How does a small helical protein grip a surface where long, charged side chains surround exposed aromatic rings? It must bury greasy patches while leaving nearby charges with partners or water. That is the problem posed by this site on a DUF4291 domain-containing protein.

Target sequence: MKYEEQERKIYAKYDDKTIRVYQAYNDKIADEAIKLGTFGEHFSLTRMTWIKPSFLWMMYRCGWAEKENQERVLAIDIKREAFDEIVKNSVISSYKPNLGITEDEWKEEVKNSLVRCQWDPERDIHGKPIGRRSIQLGIRGEAVGKYVNEWIVKITDITDDVKRIKKSIDNGTFKENLLPEEKEYIIK

Starting binder, 65 residues: DIEDLFLAILNAREDIDNDDYFFAMMKLKDYLERKYEEYEDTEEGKIYKKYLDKAEDVIEDIPVD

Co-folded model of the target and the binder:
């Protein structure tokens, strides 16, 4: 299936009030985040902050918590209305002629946006693409402050779970129910 | 040469603004993704995957101002 034809639906773990996204950091940032219930002094407010609702995409990017400066995996539950607004305000980070605007116009929209959006190949437990796209959202500027101070409801350190799941994959005892149950998420 | 392209963009970081740096690295990432999907488990595919991962790391670490 060609890249442009791959399905672009959001699958996530969520309830009535919150949707879960993932981020991976070093011990210093993660320890502080767990202590405070949100990101603190070691977290950068001046860098783009990427959030990922797909657990397996996060595992693919962080190497199941084995990658340098991504040894700690955080499950971050944010307000659903905030997530919906983030997606609605996002601008796609790859130019295609079918966007209906020129490349210069598109660059201007990206530069002026507080949220950038990327659709990357969803991955299975072995890192192989599965024929659909998973969304990544890059939050910048004043929206990072809102993320940290207003939108985060709860942060859970899931690093031990990540390592346990990875070990089960490596030794051939993996069961599908070890993964978070992700369902189609429709923004409002 | 993929390494040379990656290093050229990486080394231009101080010479261009953060948005142009982002656009350049995104173009390389999109190219590498297409090449990795085409060549996958071949020796060429492994090289594309290596630099795709590096480009993704750079993109996620770009300052916003």
């Amino acid at each position: 299936m060609k890249y442009e034809e791959q399905e672009r639906k959001i699958y996530a773990k969520y309830d009535d009030k919150t949707i879960r996204v993932y981020q991976a950091y070093n011990d210093k940032i993660a320890d502080e985040a767990i202590k405070l219930g949100t990101f603190g002094e070691h977290f950068s407010l001046t860098r783009m902050t990427w959030i990922k609702p797909s657990f397996l995409w996060m595992m693919y990017r962080c190497g199941w918590a084995e990658k340098e400066n991504q040894e700690r995996v955080l499950a971050i539950d944010i307000k659903r209305e905030a997530f919906d607004e983030i997606v609605k305000n996002s601008v796609i980070s790859s130019y295609k002629p079918n966007l209906g605007i020129t490349e210069d116009e598109w660059k201007e929209e990206v530069k002026n946006s507080l949220v950038r959006c990327q659709w990357d190949p969803e991955r299975d437990i072995h890192g192989k693409p599965i024929g659909r796209r998973s969304i990544q959202l890059g939050i910048r500027g004043e929206a990072v402050g809102k993320y940290v101070n207003e939108w985060i409801v709860k942060i859970t350190d899931i690093t031990d779970d990540v390592k346990r799941i990875k070990k089960s994959i490596d030794n051939g005892t993996f069961k599908e129910n070890l993964l978070p149950e992700e369902k189609e998420y429709i923004i409002k | 040469d993929i390494e040379d392209l990656f290093l050229a963009i990486l080394n231009a970081r101080e010479d261009i603004d953060n948005d142009d740096y982002f656009f350049a690295m995104m173009k390389l990432k999109d190219y590498l993704e297409r090449k990795y999907e085409e060549y996958e488990d071949t020796e060429e595919g492994k090289i594309y995957k290596k630099y795709l991962d590096k480009a993704e790391d750079v993109i996620e670490d770009i300052p916003v101002d």

Every structure and outcome here is computed, and no binding has been measured. Each candidate edits the binder and is compared with the incumbent, the best design so far.

## Position 49

Lys49, in the binder's third helix, only grazes the target's Tyr60. What does proline in place of Lys49 do?

Prediction: The edit is harmless, and the incumbent stays. Pro49 has no lasting target contact, but the lysine apparently offers little to lose.

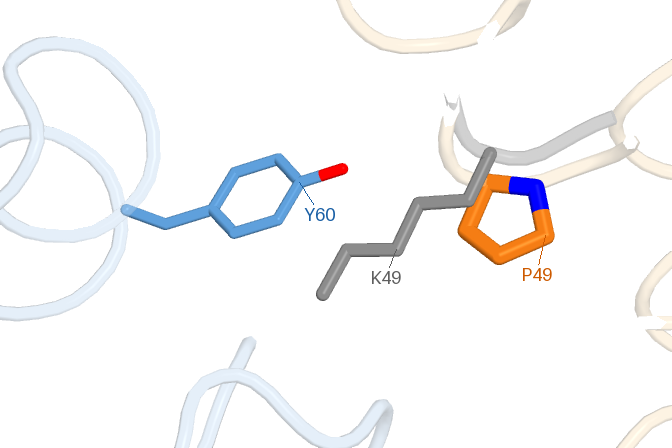
Proline in place of Lys49 near the target's Tyr60, with the old side chain gray, the new one orange and target residues blue. Only one of the repeated predictions is pictured each time, with dashes for its possible hydrogen bonds; some don't hold up in repeat predictions, and the text doesn't count them.

## Positions 22 and 56

Phe22, in the second helix, rests against the target's Trp50, Ser93 and Arg116. Glu56, in the third, pairs with the target's Arg61. What follows from glutamine in place of Phe22 and alanine in place of Glu56?

Prediction: The modelled interface deteriorates. Gln22 merely brushes Arg116, Ala56 hardly reaches Arg61, and the binder's Asp53 loses its salt bridges. Lost aromatic packing is a plausible cause, though the edits are not separated.

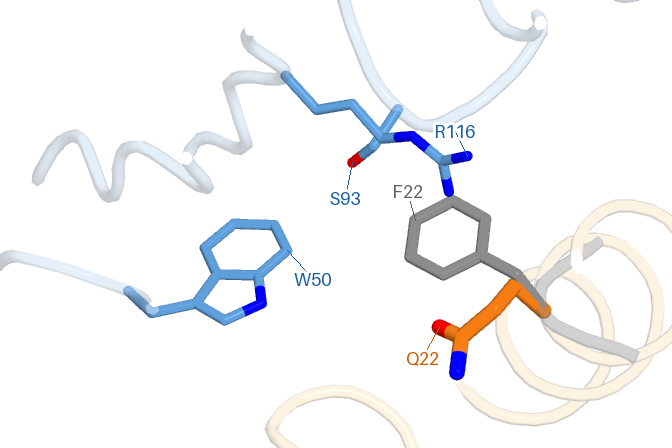
Glutamine in place of Phe22, with the target's Trp50, Ser93 and Arg116.

## Positions 23 and 53

Phe23, in the second helix, lies against the target's Trp106, Lys107, Val110 and Lys111. Asp53, in the third, bridges to the target's Arg61 and Lys67. How do lysine in place of Phe23 and leucine in place of Asp53 fare?

Prediction: Affinity falls steeply, and the binder has no reliable placement. Either edit could be responsible: one brings positive charge to a greasy, lysine-lined patch, and the other removes an acid from basic partners.

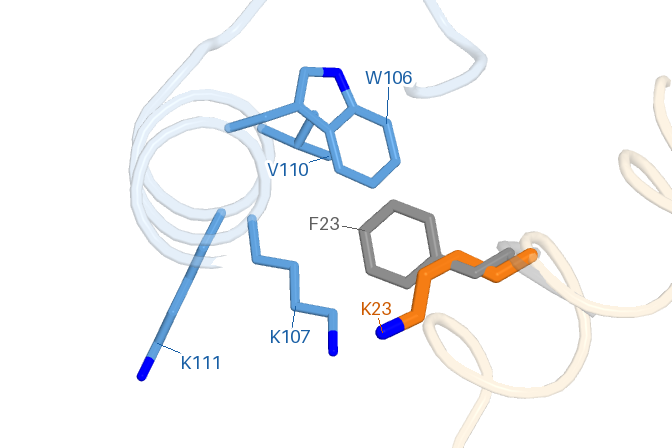
Lysine in place of Phe23, with the target's Trp106, Lys107, Val110 and Lys111.

## Position 60

Glu60, in the third helix, leans on the target's Trp50 and forms salt bridges with its Lys52 and Arg61. What about alanine in place of Glu60?

Prediction: Binding is greatly reduced. Ala60 just skims the target's Met48 and Trp50. A methyl group probably replaces neither glutamate's packing nor its charge.

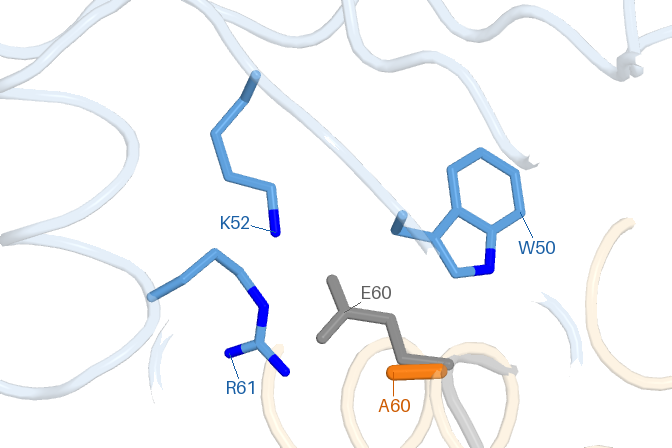
Alanine in place of Glu60, with the target's Trp50, Lys52 and Arg61.

## Position 56

Glu56 pairs with the target's Arg61 but also sits near its like-charged Asp120. How does tyrosine in place of Glu56 compare?

Prediction: Binding is essentially unchanged, so the incumbent remains. Tyr56 presses against the target's Trp57, Arg61 and Asp120, hydrogen bonding to Asp120. Added packing and relief from repulsion may offset the lost salt bridge.

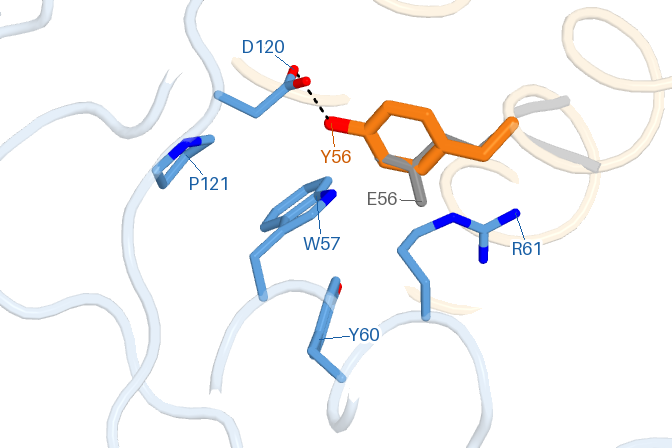
Tyrosine in place of Glu56, with the target's Trp57, Arg61 and Asp120.

## Positions 23 and 33

Phe23 covers the target's Trp106 patch, while Glu33, further along the helix, touches the target's Pro121 and pairs with its Arg133. What comes of leucine in place of Phe23 and aspartate in place of Glu33?

Prediction: The pair is expected to hurt. Asp33 keeps those contacts and adds a bridge to the target's Arg123, but Leu23 loses Val110 and Lys111. Several salt bridges elsewhere also disappear. Poorer coverage by leucine is the likelier cause, though it is not isolated.

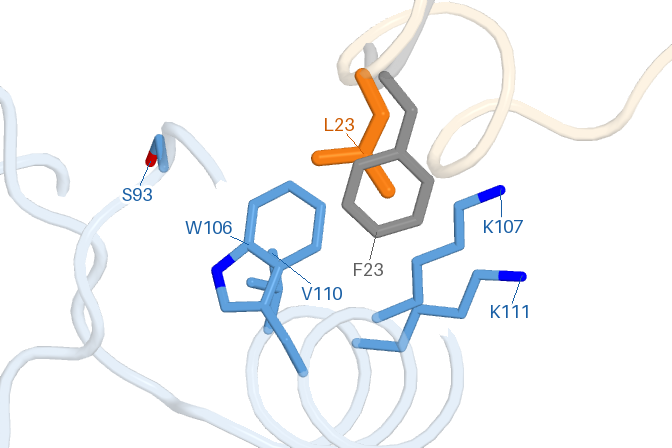
Leucine in place of Phe23, with the target's Trp106, Lys107, Val110 and Lys111.

## Positions 23 and 29

Besides Phe23 on the Trp106 patch, the second helix carries Lys29, paired with the target's Asp120. What happens with tryptophan in place of Phe23 and glutamate in place of Lys29?

Prediction: The modelled interface deteriorates badly. Trp23, despite its size, packs only against Trp106, and Glu29 faces Asp120 with the same charge. Poor fit, repulsion or both could be responsible.

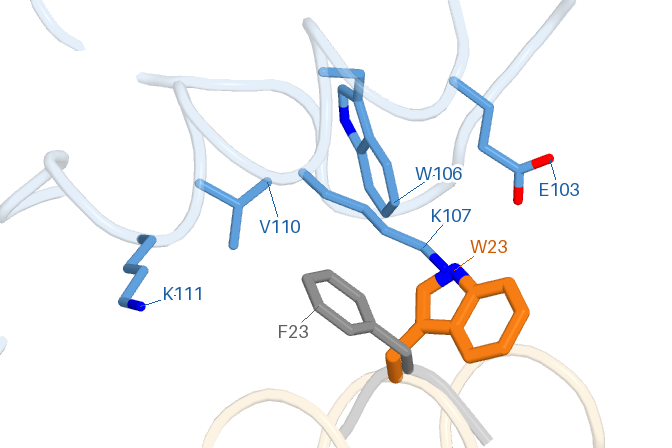
Tryptophan in place of Phe23, with the target's Trp106, Lys107, Val110 and Lys111.

## Positions 26 and 64

Met26, in the second helix, contacts the target's Ser93 and Gln118. Val64, in the binder's tail, nestles against the target's Thr46, Arg47, Met48 and Arg140, with a backbone hydrogen bond to Thr46. What do glutamine in place of Met26 and threonine in place of Val64 bring?

Prediction: Affinity falls a long way. Gln26 loses Gln118 and hydrogen bonds to the target's Ser94, while Thr64 keeps the backbone bond but packs less. Burying more polar groups may be costly, though the blame cannot be divided.

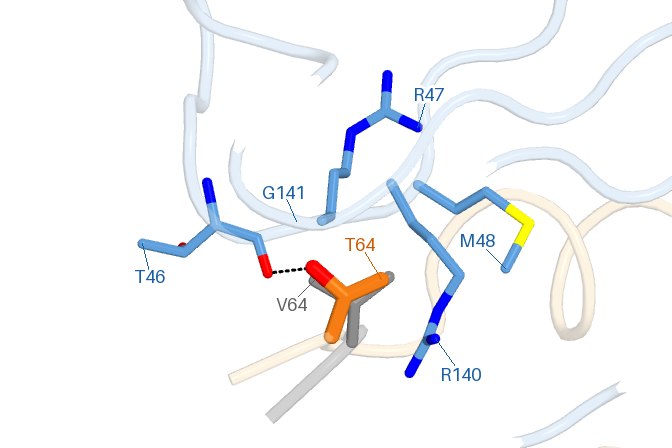
Threonine in place of Val64, with the target's Thr46, Arg47, Met48 and Arg140.

## Position 23

Phe23 spans the target's Trp106, Lys107, Val110 and Lys111. What is the effect of proline in place of Phe23?

Prediction: The edit is very harmful. Pro23 reaches only Trp106 and Lys107, and the binder's Asp19 loses its bridge to the target's Arg116. Proline covers less surface and, lacking a backbone NH, may also distort the helix.

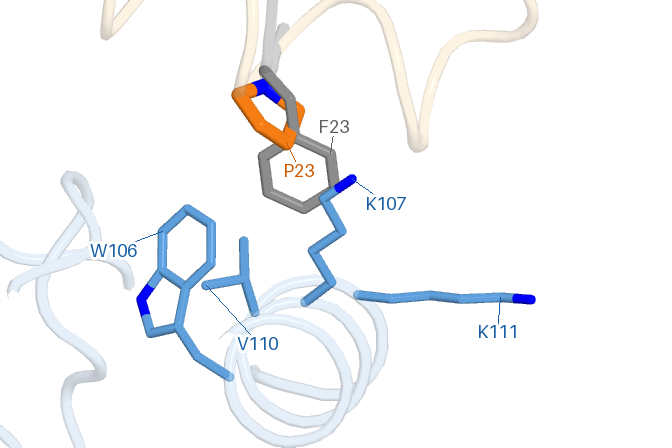
Proline in place of Phe23, with the target's Trp106, Lys107, Val110 and Lys111.

## Position 64

Val64 holds the tail against the target's Thr46, Arg47, Met48 and Arg140. What does proline in place of Val64 do?

Prediction: Binding is improved, and this candidate becomes the incumbent. Pro64 only brushes the target's Asn26, Arg47 and Asn69, so its own contacts do not explain the gain. Elsewhere, the binder's Ile59 now packs against and hydrogen bonds to the target's Trp50, and Asp19 bridges to the target's Arg140. A stiffer tail may favor this arrangement.

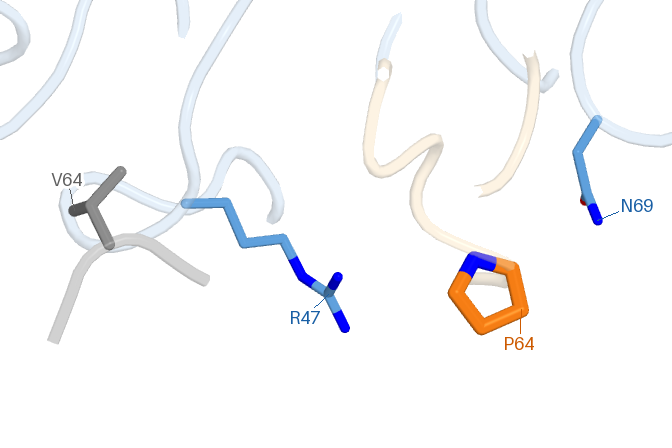
Proline in place of Val64, with the target's Arg47 and Asn69 and the old binder laid onto the new pose.

## Position 60 again

Glu60 still touches the target's Trp50 and pairs with its Lys52 and Arg61. How does glutamine in place of Glu60 fare?

Prediction: The edit is expected to hurt. Gln60 keeps the Trp50 packing and hydrogen bonds to the target's Lys52 and Gln136, but both salt bridges go. Since the shape is nearly identical, the charge itself seems to matter.

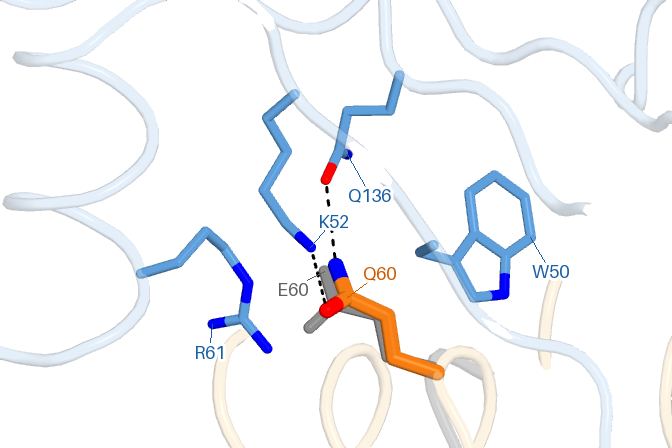
Glutamine in place of Glu60, with the target's Trp50, Lys52, Arg61 and Gln136.

## Positions 49 and 63

Lys49 scarcely meets the target's Tyr60, and Pro63, in the tail, rests on the target's Tyr25 and Ile29. What follows from glutamate in place of Lys49 and aspartate in place of Pro63?

Prediction: Affinity rises, and the new incumbent carries both edits along with Pro64. Glu49 bridges to the target's Lys128, and Asp63 lies against its Arg47. The pose shifts, bringing the binder's Tyr36 onto the target's Pro129 and undoing the recent Ile59 and Asp19 gains. Extra acid probably suits this basic surface, but neither edit can be credited alone.

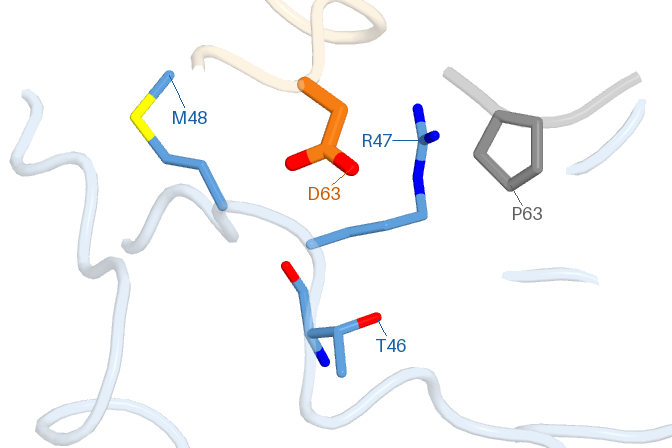
Aspartate in place of Pro63, with the target's Thr46, Arg47 and Met48 and the old binder laid onto the new pose.

## Position 20

Asp20, in the second helix, just reaches the target's Lys111. What about glutamate in place of Asp20?

Prediction: Binding is about the same, and the edit is not kept. Glu20 bridges to the target's Lys107 and Lys111, but such pairings may gain little over contact with water.

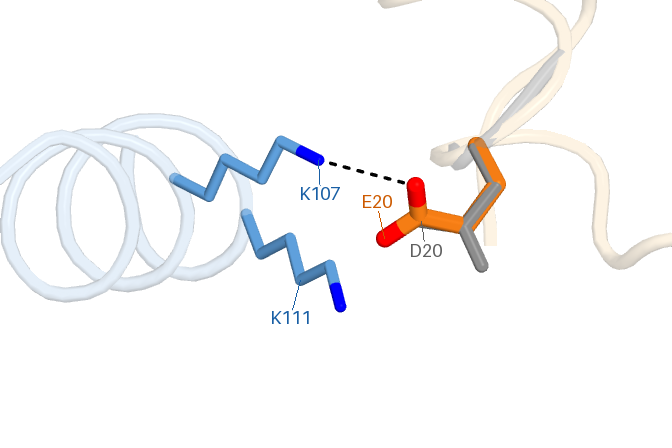
Glutamate in place of Asp20, with the target's Lys107 and Lys111.

## Position 30

Asp30, in the second helix, hydrogen bonds to the target's Ser94. What does glutamine in place of Asp30 do?

Prediction: The edit is harmless, though it is not adopted. Gln30 only grazes the target's Ser94 and Tyr95, suggesting that the hydrogen bond is dispensable.

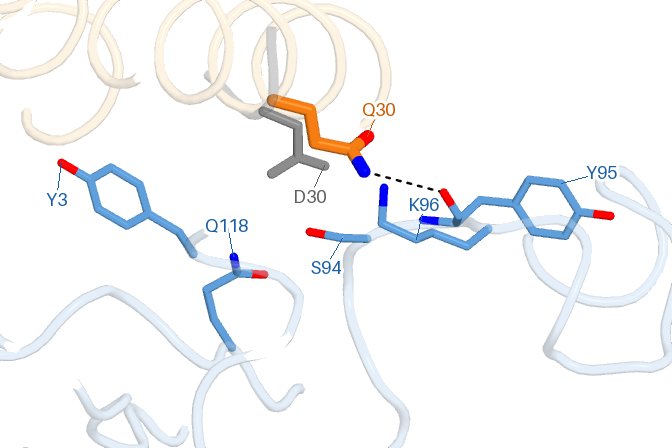
Glutamine in place of Asp30, with the target's Ser94 and Tyr95.

## Position 30 again

The incumbent retains Asp30 and its bond to the target's Ser94. How does glutamate in place of Asp30 compare?

Prediction: Affinity holds about level, and the incumbent stands. Glu30 keeps the bond, so this position seems tolerant of length as well as charge.

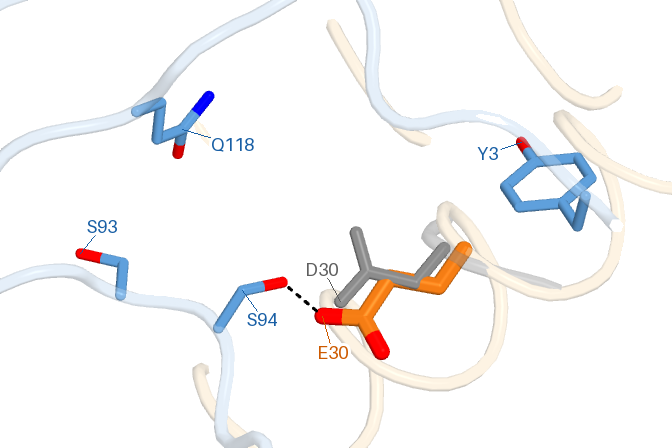
Glutamate in place of Asp30, with the target's Ser93, Ser94 and Gln118.

## Positions 60 and 63

Glu60 engages the target's Trp50, Lys52 and Arg61, while Asp63 touches its Arg47. What comes of asparagine in place of Glu60 and asparagine in place of Asp63?

Prediction: Binding is reduced. Asn60 keeps only the Trp50 packing, and Asn63 has no stable partner. The result fits the earlier losses on neutralizing position 60, although position 63 may contribute.

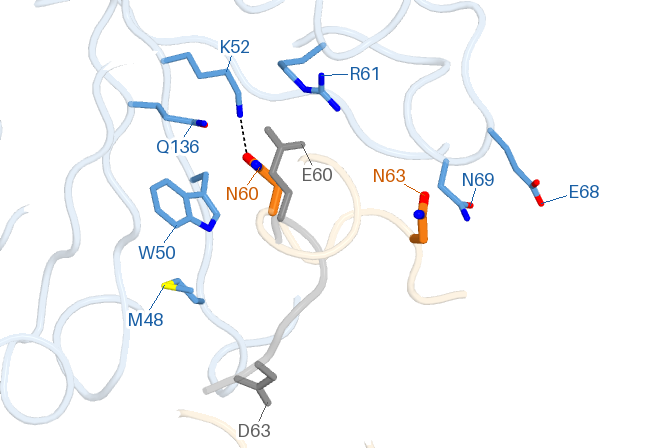
Asparagine in place of both Glu60 and Asp63, with the target's Met48, Trp50, Lys52 and Arg61.

## What the target wants

The best design carries Glu49, Asp63 and Pro64 and is predicted to bind better than the start. In its confidently modelled interface, Pro64 now settles against the target's Met48 and Arg116.

Final sequence: DIEDLFLAILNAREDIDNDDYFFAMMKLKDYLERKYEEYEDTEEGKIYEKYLDKAEDVIEDIDPD

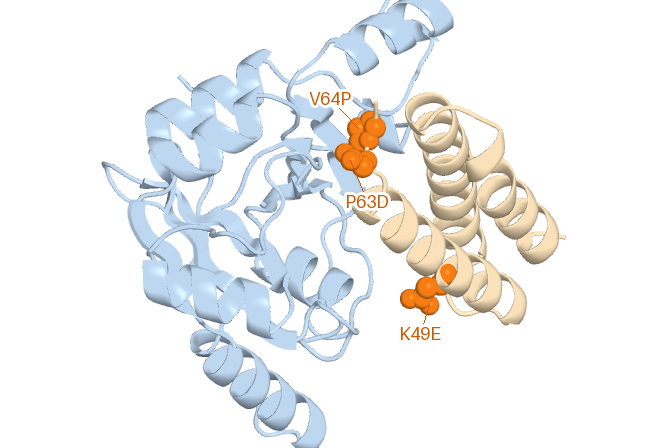
The final complex, with the target pale blue, the binder pale orange and side chains that differ from the start as orange spheres.

The predictions favor a hydrophobic face on the binder's second helix and an acidic third helix and tail. The clearest preferences are Glu60, matched to the target's Lys52 and Arg61, and Phe23, covering the target's Trp106 patch. Every candidate replacing either is predicted to bind worse. Paired edits also support, less directly, the binder's Phe22 and Met26 for packing, Lys29 opposite the target's Asp120, and acids at 49, 53 and 63.

Binder positions 20, 30 and 56 allow some freedom, and added contacts there need not raise predicted affinity. Proline is favored at 64 in the tail. The models argue against proline at 23, a neutral side chain at 60, and making the hydrophobic face more polar.